# Designing a minibinder for Immunity protein 8

The target is Immunity protein 8 from Paenibacillus, or possibly one domain of it.

Target sequence: MSISSFIVFECKNSPSACNLLNSIRTLCTKVNMFFDSDDEKYDIEGELKYTRIYISDKPFKEDYVRTISFSVHDEPYDFQIVTFDWDNMKNEYFKAIVSDDFDGNEDLLFQFLFALLHEYSDAKVWMEEDWFYTFPDLERIKDSYNNSWCYIDPINI

Starting binder sequence: GKEEREELKALLFEAFDYMERTLTEEDAERIVDKYKTRKEVLRLIDKAFFVDFESDQDMVEWALQ

Every structure and binding change here is a computer model's prediction, not a measurement.

## Helices and loops

Q: The binder's Glu14 (helix 1) touches the target's Tyr77 and Phe79 and hydrogen-bonds to the backbone of the like-charged Asp78. The binder's Asp46 (helix 3) meets target Phe6 and forms a salt bridge with Lys95. Do E14A and D46F together leave predicted binding intact?

A: No, they impair it, and the starting design remains the incumbent. The model cannot place this binder reliably, so its new contacts are unknown. Losing either acid's polar interactions could be responsible.

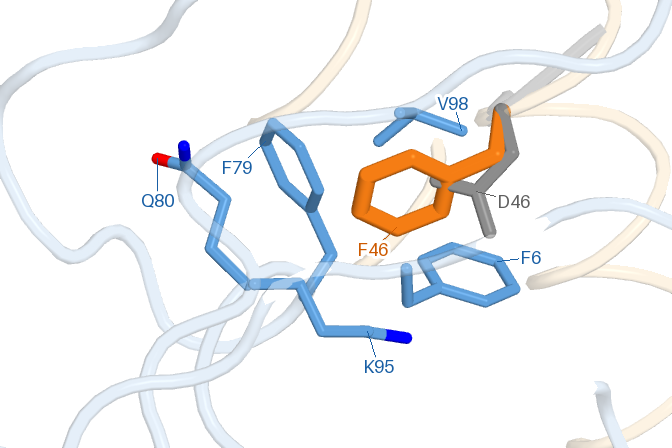
D46F near the target's Phe6, Phe79 and Lys95, with the old side chain in gray, the new one in orange and target residues in blue. These views use one predicted model apiece and draw its polar contacts as dashes; some don't hold up in repeat predictions, and the text doesn't count them.

Q: The binder's Arg21 and Tyr35 sit in loops, without lasting contact with the target. Do R21F and Y35H weaken or strengthen predicted binding?

A: They strengthen it, and this design becomes the incumbent. Neither new residue engages the target. Elsewhere, binder Phe50 gains contact with target Ser69 and Ser71, while binder Arg38 and Lys47 lose hydrogen bonds. The benefit may be indirect, through how the binder sits.

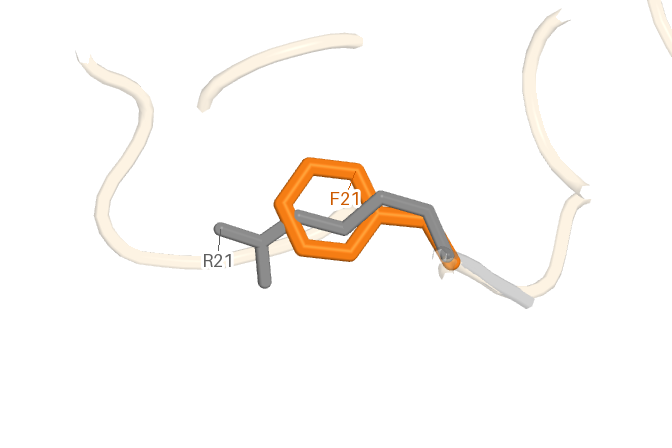
R21F, with no target residue close enough to show.

Q: The binder's Lys47, in helix 3, hydrogen-bonds to target Ser2. With K47R, would the modelled binder hold on more firmly?

A: No, about as firmly as before, so the incumbent stays. Arg47 keeps the charge but finds no regular partner, suggesting that the bond to Ser2 contributes little.

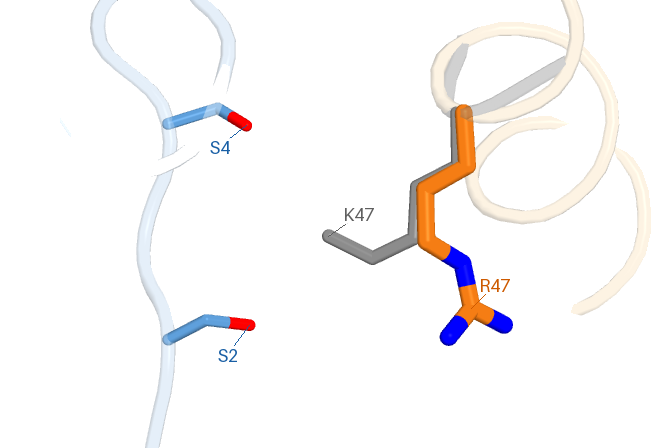
K47R beside the target's Ser2 and Ser4.

## Aromatic contacts

Q: The binder's Tyr18, in helix 1, lies against the target's Lys49, Tyr50, His73, Tyr77 and Phe79, hydrogen-bonding to His73 and the Lys49 backbone. Does Y18F leave predicted binding intact?

A: No, it impairs binding, and the edit is dropped. Phe18 keeps most of those neighbors and reaches target Lys41, but loses His73 and the hydrogen bonds. The hydroxyl is the only chemical difference, so it probably helps anchor the ring.

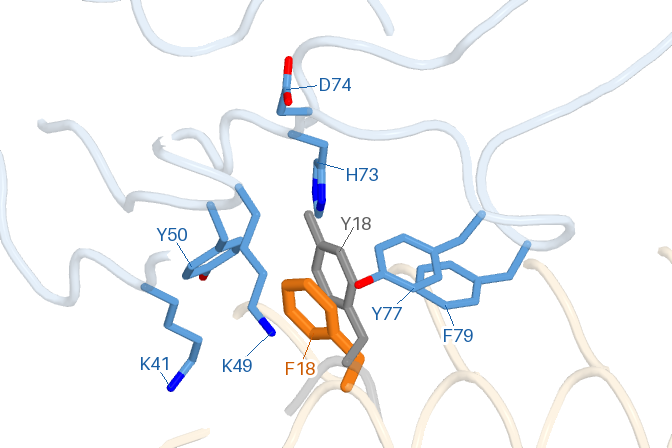
Y18F among the target's Lys49, Tyr50, His73, Tyr77 and Phe79.

Q: The binder's Phe50, in helix 3, rests against the target's Ser69, Phe70, Ser71, Ser99 and Asp100. Does F50Y weaken or strengthen computed binding?

A: It weakens it greatly, and Phe50 stays. Tyr50 hydrogen-bonds to the backbone of target Val98 and Ser99 but leaves Ser69, Phe70 and Ser71. This site seems to prefer a nonpolar ring, and new hydrogen bonds apparently cannot repay the lost fit.

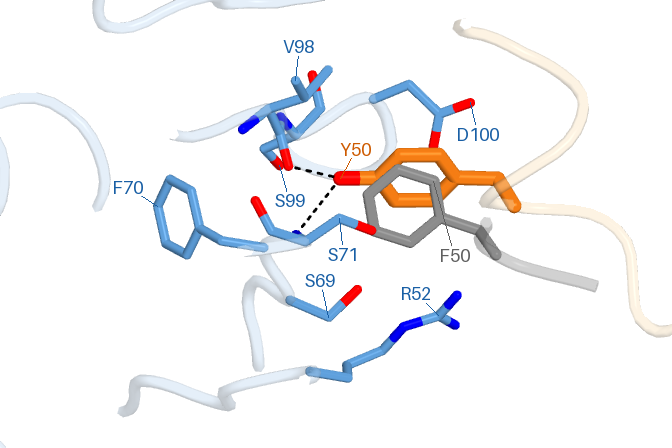
F50Y near the target's Ser69, Phe70, Ser71, Val98 and Ser99.

## The periphery and the surface around target Tyr50

Q: The binder's Asp56, in helix 4, has no persistent partner on the target. Would D56S give a firmer predicted hold?

A: No, the hold is much the same, and the incumbent stands. Ser56 is also out of contact, which probably explains why removing the charge matters so little.

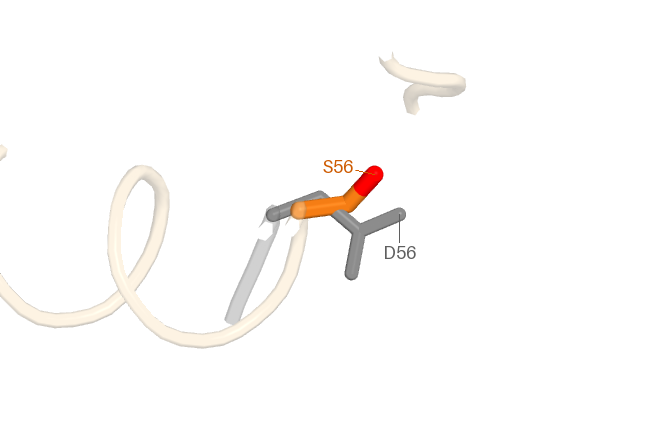
D56S, with no target residue near enough to draw.

Q: Neither the binder's Glu7, in helix 1, nor its loop residue Thr22 regularly touches the target. Do E7R and T22D leave predicted binding intact?

A: No, they impair it and are discarded. Both positions remain out of contact. Binder Tyr18 and Lys47 gain interactions, while Phe50 loses target Ser69 and Ser71. That loss may matter, but the contacts do not explain how the edits cause it.

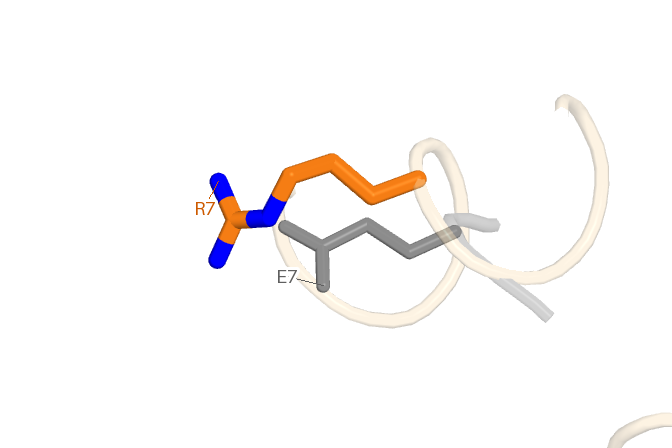
E7R, with no target residue in drawing range.

Q: The binder's Tyr18 links the target's Lys49, Tyr50 and His73, while its loop residue Asp52 forms a salt bridge with target Arg52. Do Y18R and D52N weaken or strengthen modelled binding?

A: They weaken it sharply, so neither is kept. Arg18 hydrogen-bonds to target His73 and Gln80 but brings positive charge close to Lys49. Asn52 reduces the salt bridge to a hydrogen bond. Charge repulsion, the missing ring and the lost ion pair could all contribute.

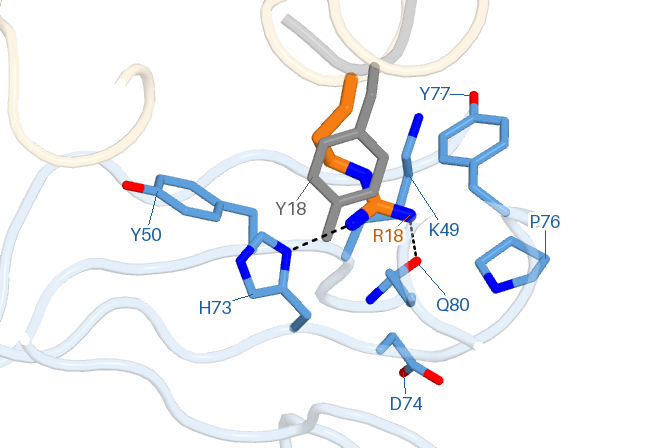
Y18R near the target's Lys49, Tyr50, His73 and Gln80.

Q: The binder's Ala48 sits in helix 3 without a consistent target contact. With A48S, would the binder be expected to hold on more firmly?

A: Yes, more firmly, making this the new incumbent. Ser48 does not engage the target either, but its neighbor Phe49 now reaches target Ser71. A small adjustment of the helix may be the reason.

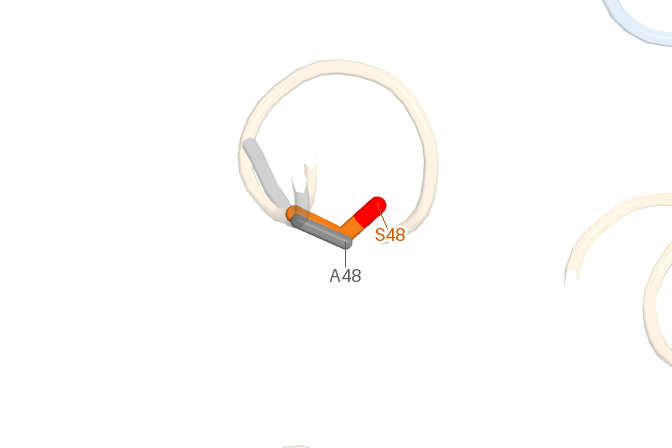
A48S, with no target residue close enough to appear.

## Around target Phe79

Q: The binder's Leu11, in helix 1, touches target Asp78 and Phe79. Its Phe49, in helix 3, meets target Tyr50, Ser71, His73 and Phe79, with backbone hydrogen bonds to Tyr50 and Arg52. Do L11V and F49Y leave predicted binding intact?

A: Yes, and they improve it, so both join the incumbent. Val11 only grazes its old partners, and binder Glu14 lets go of target Asp78. Tyr49 keeps the backbone bonds and trades target Phe79 for Val98, while binder Met19 gains target Tyr50. The rearranged packing may fit better, though neither edit can be credited alone.

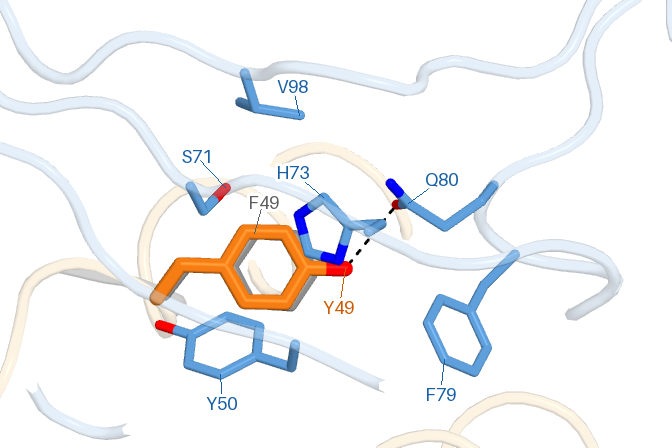
F49Y among the target's Tyr50, Ser71, His73, Phe79 and Val98.

Q: The binder's Glu14 touches target Tyr77 and Phe79, and its Ile45, in helix 3, also meets Phe79. Do E14D and I45V weaken or strengthen predicted binding?

A: Neither; it is steady, and the incumbent stays. Asp14 loses Tyr77, but both shorter side chains still reach Phe79. Preserving that contact and each residue's chemical character may be enough.

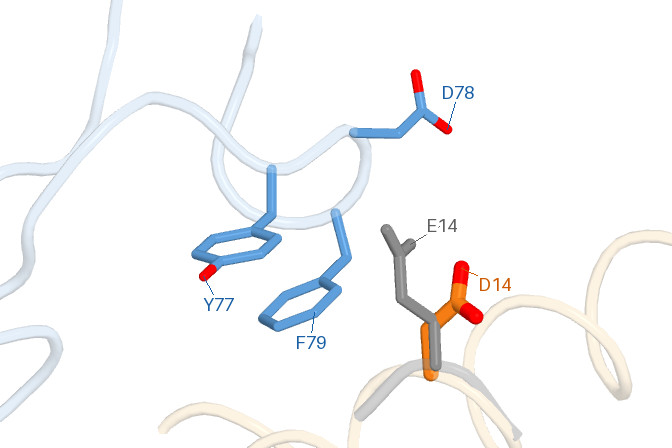
E14D beside the target's Tyr77, Asp78 and Phe79.

Q: The binder's Arg38, in helix 3, now forms a salt bridge with target Asp78. Would R38Q make the modelled grip firmer?

A: No, far less firm, and Arg38 is retained. The shorter, neutral Gln38 finds no stable partner, and binder Met19 and Glu20 also lose their target contacts. The salt bridge probably helps hold the whole binder in position.

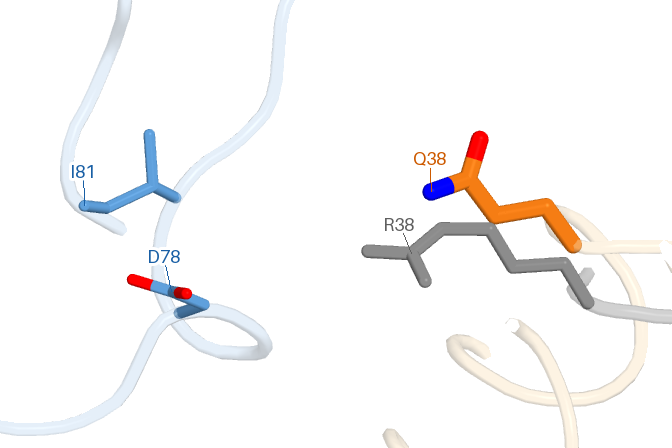
R38Q near the target's Asp78 and Ile81.

## The target's strands and their charged borders

Q: The binder's Tyr18 and Tyr49 both contact target Tyr50 and His73, with Tyr18 also bonding to target Lys49 and Tyr49 reaching Val98. Do Y18I and Y49H leave computed binding intact?

A: No, they impair it severely, and both tyrosines stay. Ile18 retains target Tyr50, Tyr77 and Phe79 but loses Lys49 and His73. His49 keeps its backbone bonds but no longer reaches Val98. The smaller side chains probably cover this surface less well, though their separate costs are unknown.

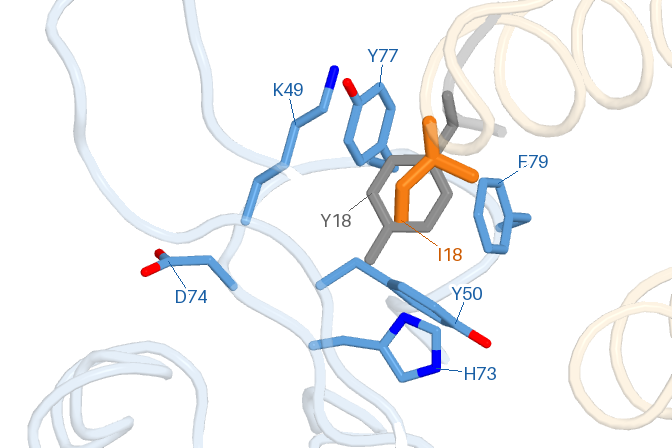
Y18I among the target's Lys49, Tyr50, His73, Tyr77 and Phe79.

Q: The binder's Arg43, in helix 3, pairs with target Glu128, while its Phe50 spans target Ser69 to Ser71 and Val98 to Asp100. Do R43V and F50R weaken or strengthen predicted binding?

A: They weaken it greatly and are set aside. Val43 loses the salt bridge. Arg50 forms one with target Asp100 and touches Asp101, but leaves the rest of the ring's site. As with F50Y, polar contacts seem a poor substitute for that packing, although R43V may share the blame.

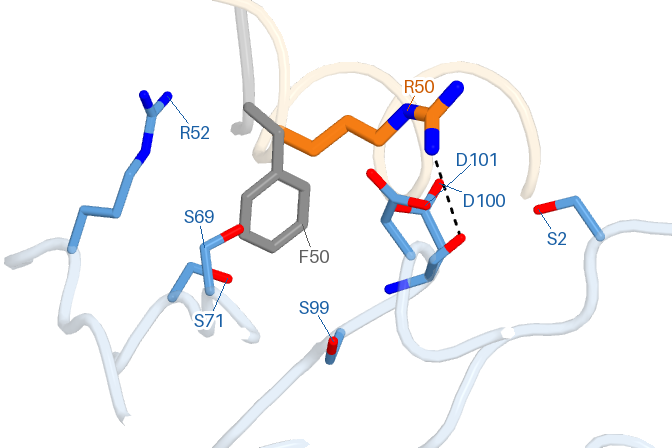
F50R near the target's Ser69, Ser71, Asp100 and Asp101.

Q: The binder's Glu20, in the loop after helix 1, leans against target Lys41. With E20D, would the predicted hold be firmer?

A: No, about the same, so Glu20 remains. Asp20 makes a salt bridge with target Lys49 instead, while binder Met19 loses target Tyr50. The changes may offset each other, with either acid suiting the nearby lysines.

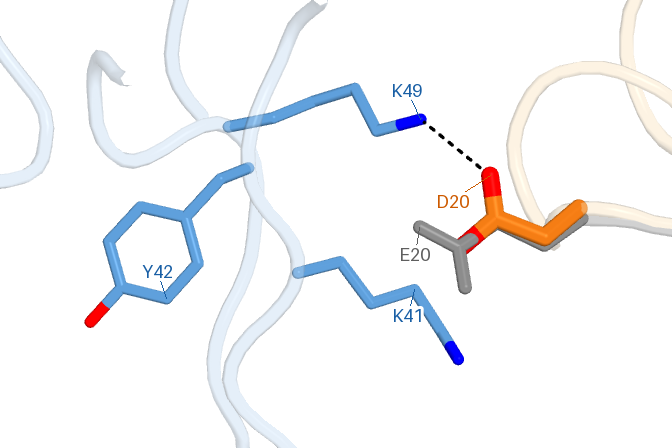
E20D beside the target's Lys41, Tyr42 and Lys49.

Q: The binder's Glu14 meets target Tyr77 and Phe79, and its Glu20 meets target Lys41. Do E14M and E20M leave modelled binding intact?

A: No, they impair it badly, and the incumbent stands. Met14 touches only Phe79, Met20 has no lasting partner, and binder Met19 loses target Lys41 and Tyr50. Since aspartate is tolerated at each position, negative charge may matter at one or both.

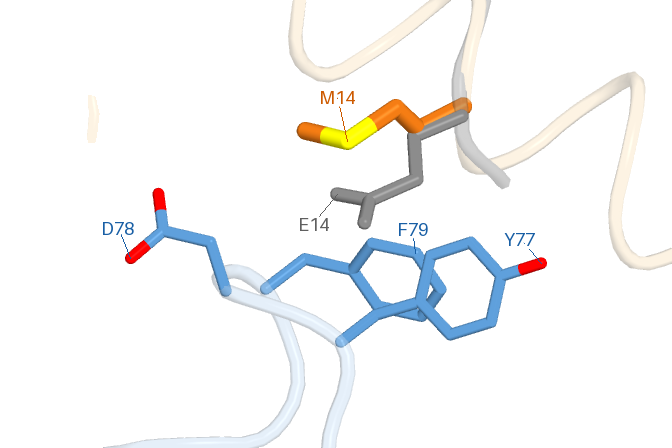
E14M near the target's Tyr77, Asp78 and Phe79.

Q: The binder's Asp17, in helix 1, just brushes target Lys49, while its Tyr49 lies against target Tyr50, Ser71, His73 and Val98. Do D17Q and Y49D weaken or strengthen predicted binding?

A: They weaken it by a wide margin, and neither is kept. Gln17 is out of contact. Asp49 still touches Ser71 and hydrogen-bonds to His73 and, through its backbone, Arg52, but loses Tyr50 and Val98. Swapping a broad ring for a small acid is a likely cause, though D17Q is not tested alone.

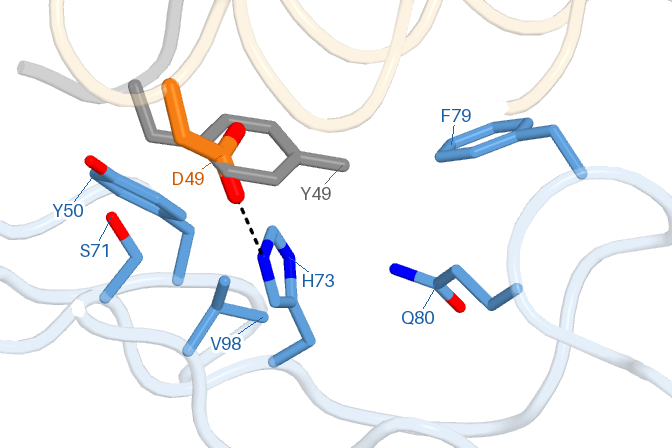
Y49D among the target's Tyr50, Ser71, His73 and Val98.

## What this target wants

The best design overall carries L11V, R21F, Y35H, A48S and F49Y. It is predicted to bind far better than the start, with a confidently modelled interface.

Final binder sequence: GKEEREELKAVLFEAFDYMEFTLTEEDAERIVDKHKTRKEVLRLIDKSYFVDFESDQDMVEWALQ

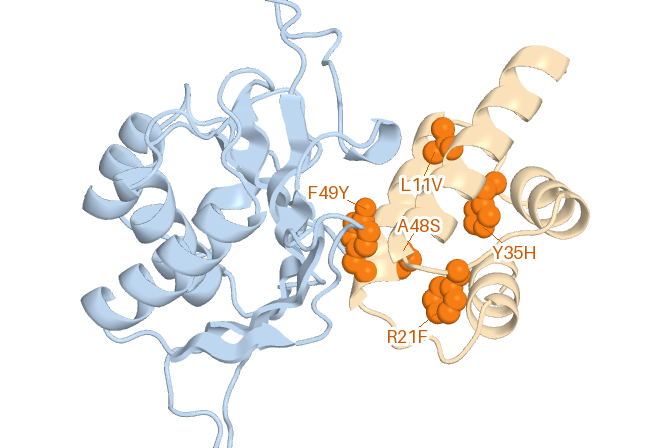
The final complex, with the target in pale blue, the binder in pale orange and side chains that differ from the start as orange spheres.

The predictions favor an aromatic core on the binder. Position 18 wants tyrosine, which hydrogen-bonds to target His73 and the Lys49 backbone. Position 49 suits a large ring, with tyrosine reaching target Val98 in the best design. Position 50 wants phenylalanine, lying against target Ser69, Phe70 and Ser71. Nearby, the binder's Ala15, Leu42 and Ile45 give target Phe79 a nonpolar surface to rest on.

Around that core, the predictions favor complementary charges, most clearly binder Arg38 opposite target Asp78. Binder Arg43, Asp46 and Asp52 pair with target Glu128, Lys95 and Arg52 respectively, and appear worth keeping, although each is edited only alongside another position. Acids suit binder positions 14 and 20, while 47 and 56 tolerate the changes tried.

The model disfavors neutralizing Arg38, removing Tyr18's hydroxyl, adding one to Phe50, or trading core rings for smaller or charged side chains, even when new polar contacts form. Positions without direct contact also deserve attention, since edits there can move predicted binding in either direction.